Q: What surface does the binder cover?

A: The target is a VapC family toxin from a type II toxin-antitoxin system of Gaiella sp. A 64-residue minibinder lays its third helix across several target helices and pairs a short strand with a target strand. All structures and outcomes here are computed, with no experimental check.

Q: These are the starting sequences.

Target: MIVVDTHAFLWWRDENRRLSRRAARAIETAGRVVLPTVCCYELATLERRRRIRLDRGVNAWIRAALAVQGVEPYPLTTEIAIEAGRIPDSFPGDPVDRIVYATAAVLRSKLVTCDQRITDHDPGRVIW

Binder: MSEAEKRFKELMKELEEKGLEDEEILKKLAEFVKKNDSPELRRAYRRVARRFLKRRGYNIVLLN

Backbone model:
């Protein structure tokens, strides 16, 4: 099992060279690929703000991955929300970053991310 | 390349030559991967599925 953040997932779907080869292989070979549902909120925000364009809209684009690529959405549970709130203030990430990290931590999973702040906080959890 | 990966690629080519719809091709490839589960076959399947989604217009454009 691995957890992906929003950009890792976007870059993998786009075959974007910003995604490392190690990260791509982790997404491609994992038994389970988990997308925190807060990443769906982030994707919708990026589309609304015109930072990305999704040819069929964000809902269809996400649902296609869930249907055929074996990507599993994972909800913001009570446990994950509490764990996200407990991350020390030395972690400068916004609420989405906290929730993504906390999802990986609660699931005891590696996290595919290039975020240096997450890496500095928990280097052993990150694949990049 | 493993024997299973060769069989996966041969199956995909055969299904495409028969003119099956993308969804049916993916369904049959997924069944093959389920019966022969491995990291290599998961990778092969996910890469094919990604390519099919891009071909079907499930694309993304990163804007500045």
């Amino acid at each position: 099992m691995i957890v992906v953040d929003t950009h890792a997932f976007l870059w993998w779907r786009d075959e974007n060279r910003r995604l490392s080869r190690r990260a791509a292989r982790a997404i491609e070979t994992a038994g389970r690929v988990v997308l925190p549902t807060v990443c769906c909120y982030e994707l919708a925000t990026l589309e609304r703000r015109r930072r990305i364009r999704l040819d069929r809209g964000v809902n269809a684009w996400i649902r296609a991955a869930l249907a055929v690529q074996g990507v599993e959405p994972y909800p913001l549970t009570t446990e994950i929300a509490i764990e996200a709130g407990r991350i020390p203030d030395s972690f400068p990430g916004d609420p989405v970053d906290r929730i993504v990290y906390a999802t990986a931590a609660v699931l005891r999973s590696k996290l595919v991310t290039c975020d240096q702040r997450i890496t500095d906080h928990d280097p052993g959890r990150v694949i990049w | 390349m493993s024997e299973a990966e060769k069989r996966f690629k041969e199956l995909m080519k055969e299904l495409e030559e028969k003119g099956l719809e993308d969804e049916e091709i993916l369904k049959k490839l997924a069944e093959f991967v389920k019966k022969n589960d491995s990291p290599e076959l998961r990778r092969a399947y996910r890469r094919v599925a990604r390519r099919f989604l891009k071909r079907r217009g499930y694309n993304i454009v990163l804007l500045n």

Mutated positions are the binder's, and their partners are the target's. What about R to N at position 50, R to I at 56 and G to E at 57? R50 forms salt bridges with target E15 and E28, position 56 makes a backbone hydrogen bond, and G57 hardly reaches the target.

A: This variant comes out behind the starting baseline in the prediction. N50 hydrogen-bonds to target R13 but loses the salt bridges and its packing on W12. The other positions keep their contacts, and no single mutation can be blamed.

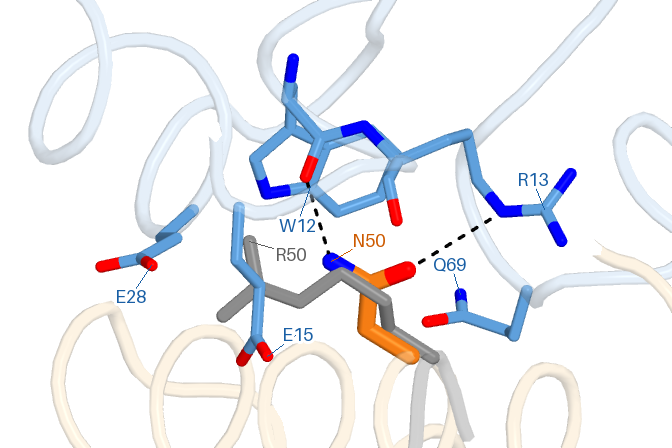
R to N at position 50 with target W12, R13, E15 and E28, showing the old side chain gray, the new one orange and target residues blue. The close-ups each come from a single predicted structure, whose polar contacts are dashed; the text counts only contacts that most of the models share.

Q: And R to I at position 50, where the arginine also packs on target W12, R13 and E15?

A: That is predicted to strengthen binding and becomes the baseline. I50 keeps this packing without the salt bridges, suggesting that a compact hydrophobic group beside the tryptophan matters more than charge.

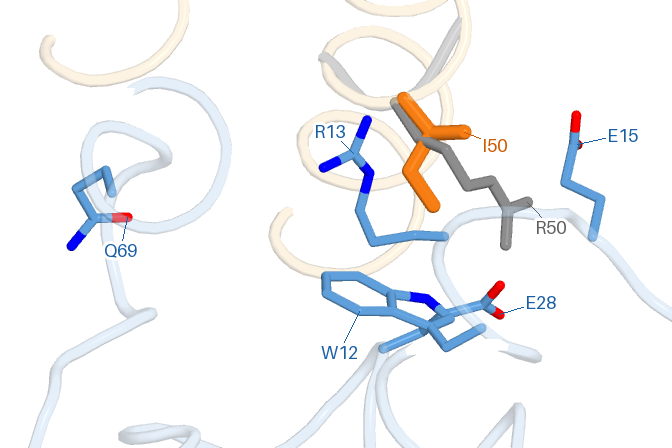
R to I at position 50, with target W12, R13, E15 and E28.

Q: What of A to S at position 49, which rests on target V68?

A: The prediction is level, so the baseline stays. Serine makes the same contact, probably because it is similarly small.

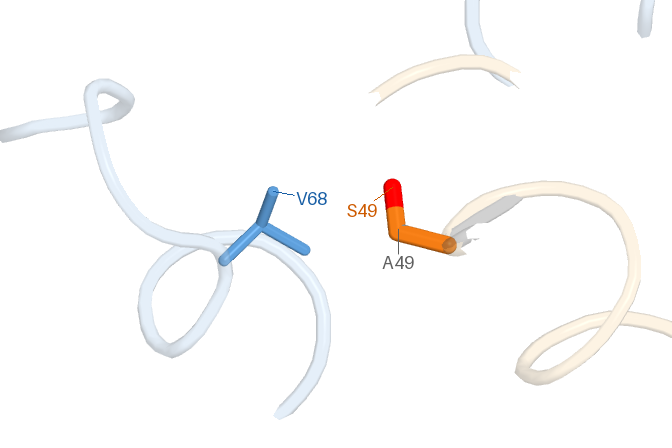
A to S at position 49, with target V68.

Q: Take L to A at position 53, R to K at 55 and N to E at 59. L53 packs on target R13 and A64, R55 has no lasting partner, and N59 bonds to D55 and W61.

A: The variant falls far behind in the prediction, with no reliable placement of the binder. Lost leucine packing or repulsion between E59 and target D55 could contribute.

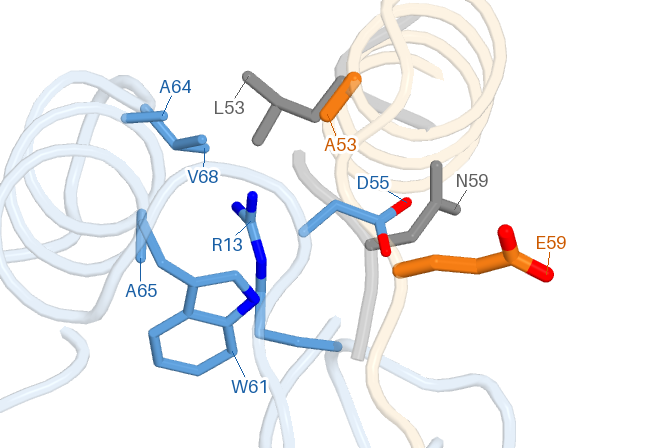
L to A at position 53 and N to E at 59, with target R13, D55, W61 and A64.

Q: How about P to N at position 39, L to M at 53 and V to Y at 61? They touch target T29, R13 and A64, and R53, respectively.

A: Together they are predicted to weaken binding. Those contacts persist, with M53 adding target A65 and Y61 adding D55. Binder R43 and R47 lose some packing, but the cause is unclear.

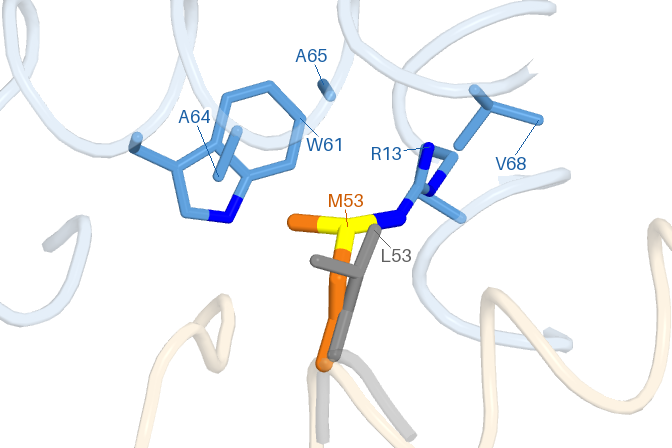
L to M at position 53, with target R13, A64 and A65.

Q: Consider R to K at position 46, A to S at 49 and I to A at 60. R46 packs on target W12 and bonds to the backbone around E28, A49 meets V68, and I60 contacts L10, R13, D14, L54 and W61.

A: This comes out ahead in the prediction, and all three enter the baseline. K46 retains W12 and bonds to the E28 and A30 backbone, S49 keeps V68, and A60 touches only W61. Serine alone is neutral, which points toward the other mutations, though the thinner contacts don't explain the gain.

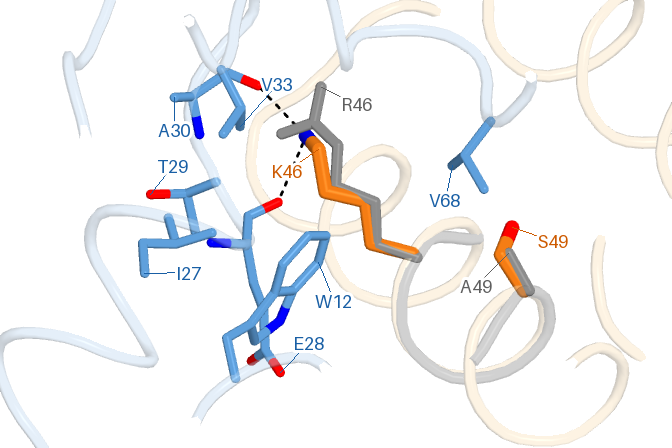
R to K at position 46 and A to S at 49, with target W12, E28, A30 and V68.

Q: What about N to R at position 59, whose backbone bonds to target D55 and W61?

A: Predicted binding is about unchanged. R59 adds a salt bridge with D55, but the backbone bonds may be what counts here.

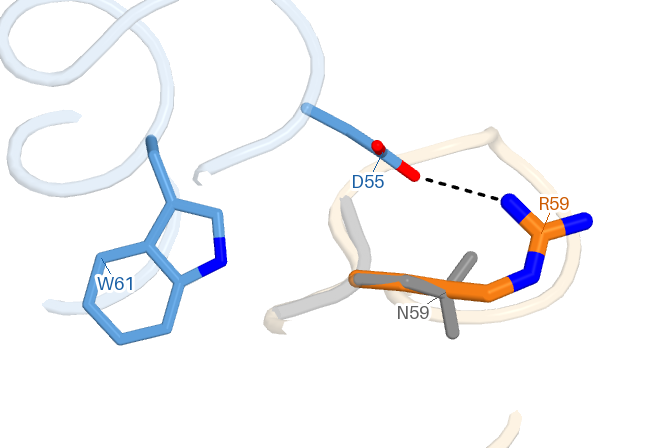
N to R at position 59, with target D55 and W61.

Q: And K to A at position 46, L to I at 63 and N to P at 64? K46 holds target W12, E28 and A30, L63 lies along R50 to R53, and N64 grazes R51.

A: They are predicted to weaken binding greatly. A46 keeps only packing on E28, I63 loses R53, and P64 has no stable partner. Uncovering W12 is a plausible cause, though it isn't isolated.

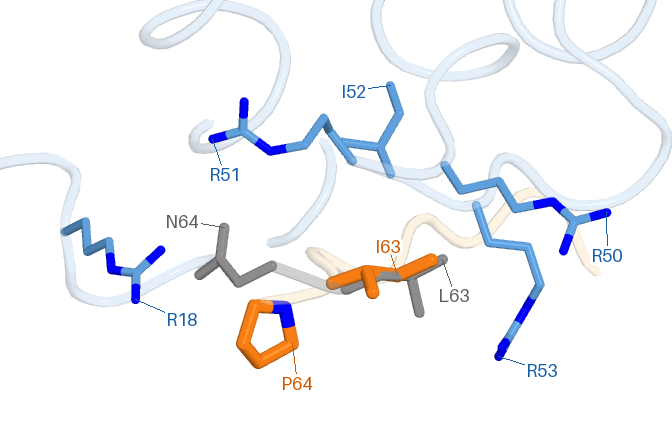
L to I at position 63 and N to P at 64, with target R50, R51, I52 and R53.

Q: Take R to H at position 43, L to M at 53 and N to T at 59. R43 forms a salt bridge with target E28, L53 meets R13 and A64, and N59 bonds to D55 and W61.

A: The prediction shows a tie. H43 hydrogen-bonds to E28, M53 also reaches W61 and A65, and T59 preserves the backbone bonds. Each seems an adequate substitute.

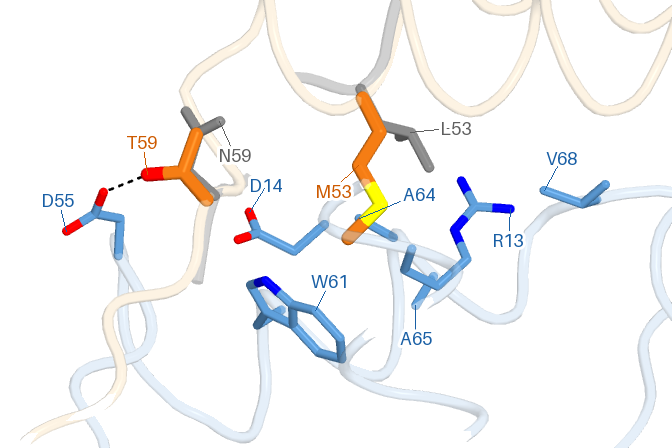
L to M at position 53 and N to T at 59, with target R13, D55, W61 and A64.

Q: What of I to R at position 50, L to V at 53 and N to Q at 59? I50 packs on target W12 and E15, L53 on R13 and A64, and N59 bonds to D55 and W61.

A: This lands far behind in the prediction, and the binder's position becomes uncertain. Undoing the isoleucine gain while shortening residue 53 may remove too much hydrophobic packing.

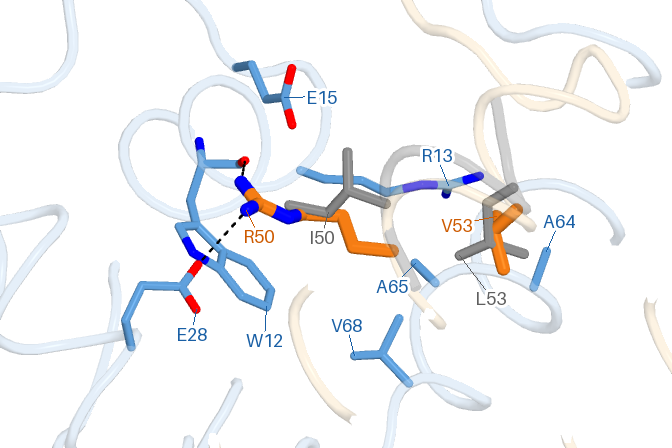
I to R at position 50 and L to V at 53, with target W12, R13, E15 and A64.

Q: How about L to M at position 63, along target R50 to R53?

A: It makes little predicted difference. M63 loses R53 but keeps the other packing and the backbone bond to R51, which apparently suffice.

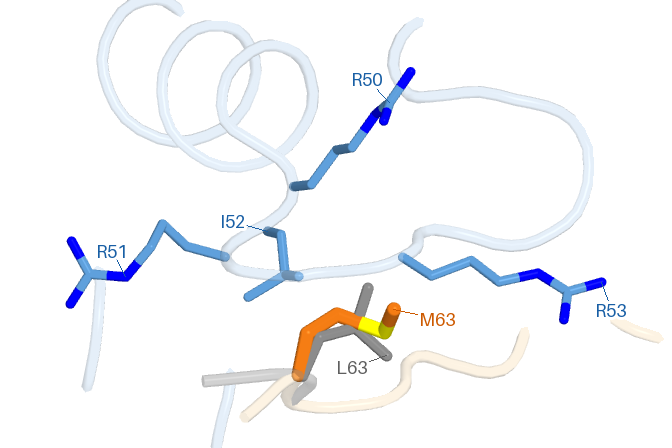
L to M at position 63, with target R50, R51, I52 and R53.

Q: Consider P to G at position 39, K to M at 46 and R to Q at 47. P39 touches target T29, K46 holds W12, E28 and A30, and R47 forms a salt bridge with E28.

A: Predicted binding holds steady. G39 and Q47 nearly lose contact, while M46 gives up hydrogen bonds but packs on W12, E28, G70 and V71. Length may matter more than charge at 46.

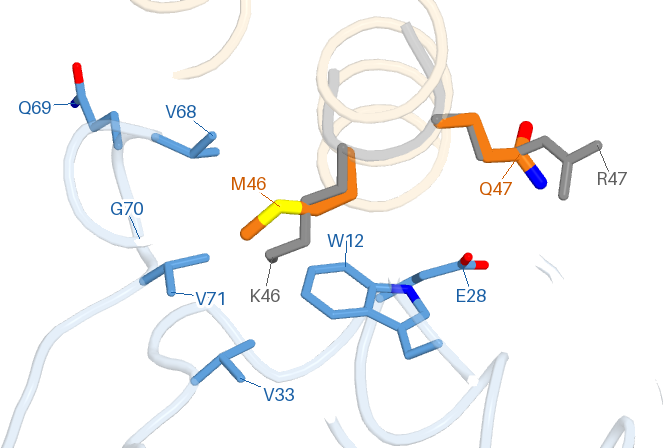
K to M at position 46 and R to Q at 47, with target W12, E28, G70 and V71.

Q: And R to Q at position 43, R to L at 47 and L to D at 62? Both arginines form salt bridges with target E28, and L62 packs on L10.

A: The variant is predicted to weaken binding sharply. Q43 and L47 still touch E28, while D62 trades L10 for a salt bridge with R18. Each arginine is replaceable in other variants, so the suspects are losing both together or putting charge at a hydrophobic contact.

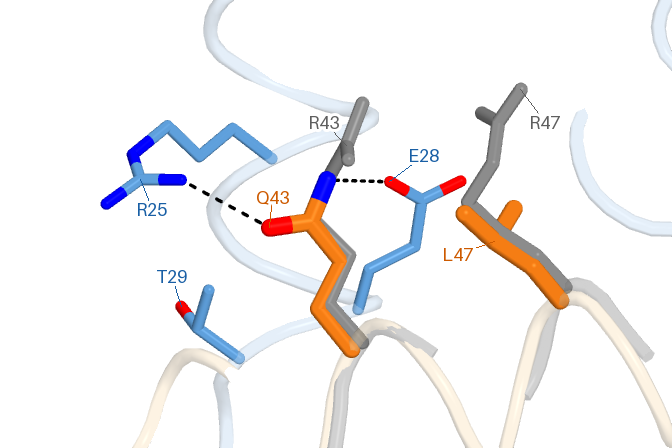
R to Q at position 43 and R to L at 47, with target R25, E28 and T29.

Q: What about K to N at position 34, P to R at 39 and R to H at 43, which contact target Q69, T29, and E28 and T29, respectively?

A: The prediction barely moves. N34 hydrogen-bonds to Q69, R39 to T29, and H43 to R25 and E28. This edge seems to accept varied polar groups.

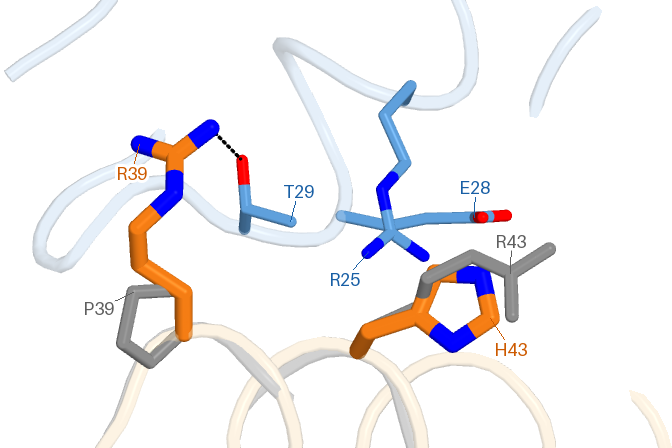
P to R at position 39 and R to H at 43, with target R25, E28 and T29.

Q: Take S to F at position 49, I to Y at 50 and N to Y at 64. S49 meets target V68, I50 packs on W12 and E15, and N64 skims R51.

A: It comes out well behind in the prediction. F49 adds target A67, Y50 reaches A65 and V68, and Y64 meets H7. Despite the added contacts, the rings may be too bulky for the helix to sit well.

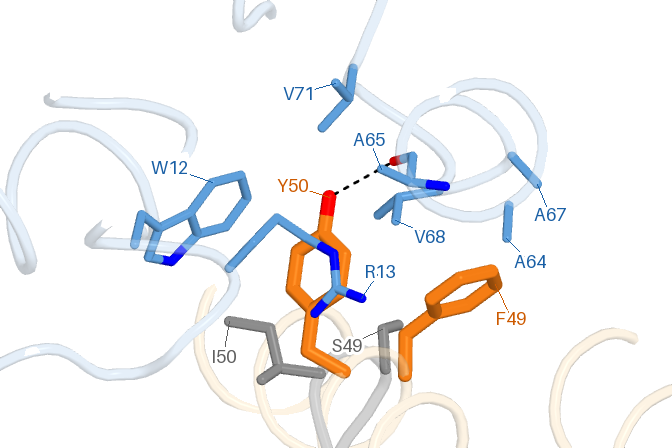
S to F at position 49 and I to Y at 50, with target W12, A65, A67 and V68.

Q: What of Y to L at position 45, A to G at 60 and L to F at 63? Y45 bonds to target Q69's backbone, A60 touches W61, and L63 lines R50 to R53.

A: These are predicted to weaken binding. L45 loses the hydrogen bond, G60 only brushes the target, and F63 loses target R50. Any of these could matter, and glycine may also loosen the strand.

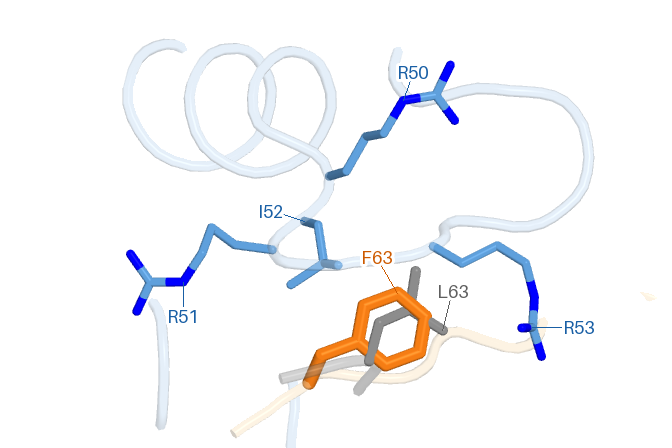
L to F at position 63, with target R50, R51, I52 and R53.

Q: And R to Y at position 47, which forms a salt bridge with target E28?

A: The prediction rates it about even. Y47 merely grazes E15, so this salt bridge appears dispensable.

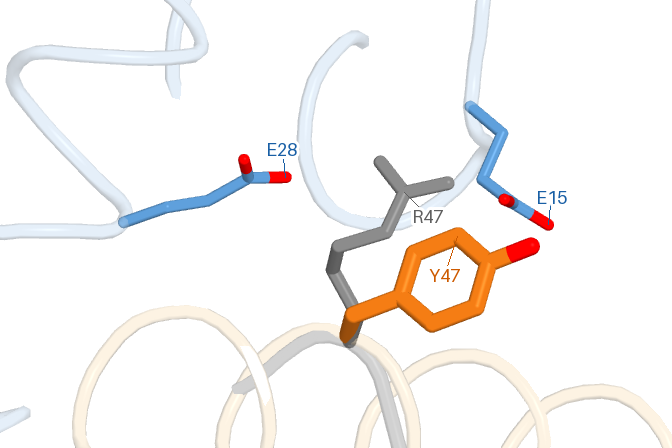
R to Y at position 47, with target E15 and E28.

Q: How about N to A at position 59, V to E at 61 and L to I at 62? N59 bonds to target D55 and W61, V61 pairs with R53, and L62 packs on L10.

A: The variant comes out ahead in the prediction and becomes the baseline. A59 keeps the backbone bonds, I62 keeps L10, and E61 adds a salt bridge with R53. That charge pairing plausibly helps, though the mutations share the credit.

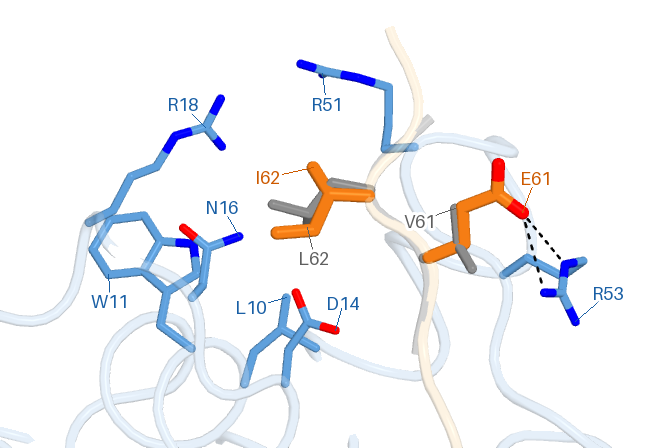
V to E at position 61 and L to I at 62, with target L10 and R53.

Q: Which design is best overall?

A: That one, far ahead of the start in the prediction. It carries K46, S49, I50, A59, A60, E61 and I62.

Final binder: MSEAEKRFKELMKELEEKGLEDEEILKKLAEFVKKNDSPELRRAYKRVSIRFLKRRGYAAEILN

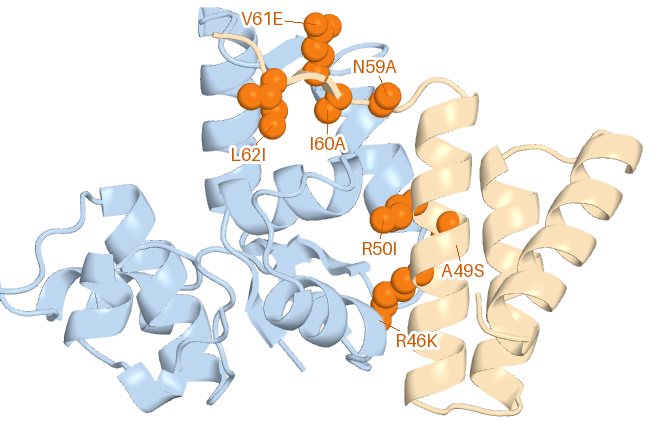
The final complex, with the target pale blue, the binder pale orange and side chains that differ from the start as orange spheres.

Q: What does this target want from a binder?

A: On the binder's helix, the predictions favor isoleucine at 50 and a long side chain at 46, both against target W12. They also favor a small residue at 49 beside V68, and leucine or perhaps methionine at 53 against A64. Along the strand, they favor backbone bonds from 59, 61 and 63 to target D55, R53 and R51. The best combination has alanine at 60, glutamate at 61 facing R53 and a hydrophobic residue at 62 on L10.

Positions 39, 43, 47 and 59 tolerate variety. The things to avoid, all inferred from combined mutations, are shortening 53, alanine at 46, rings at 49 and 50, aspartate at 62, and removing both arginines at 43 and 47.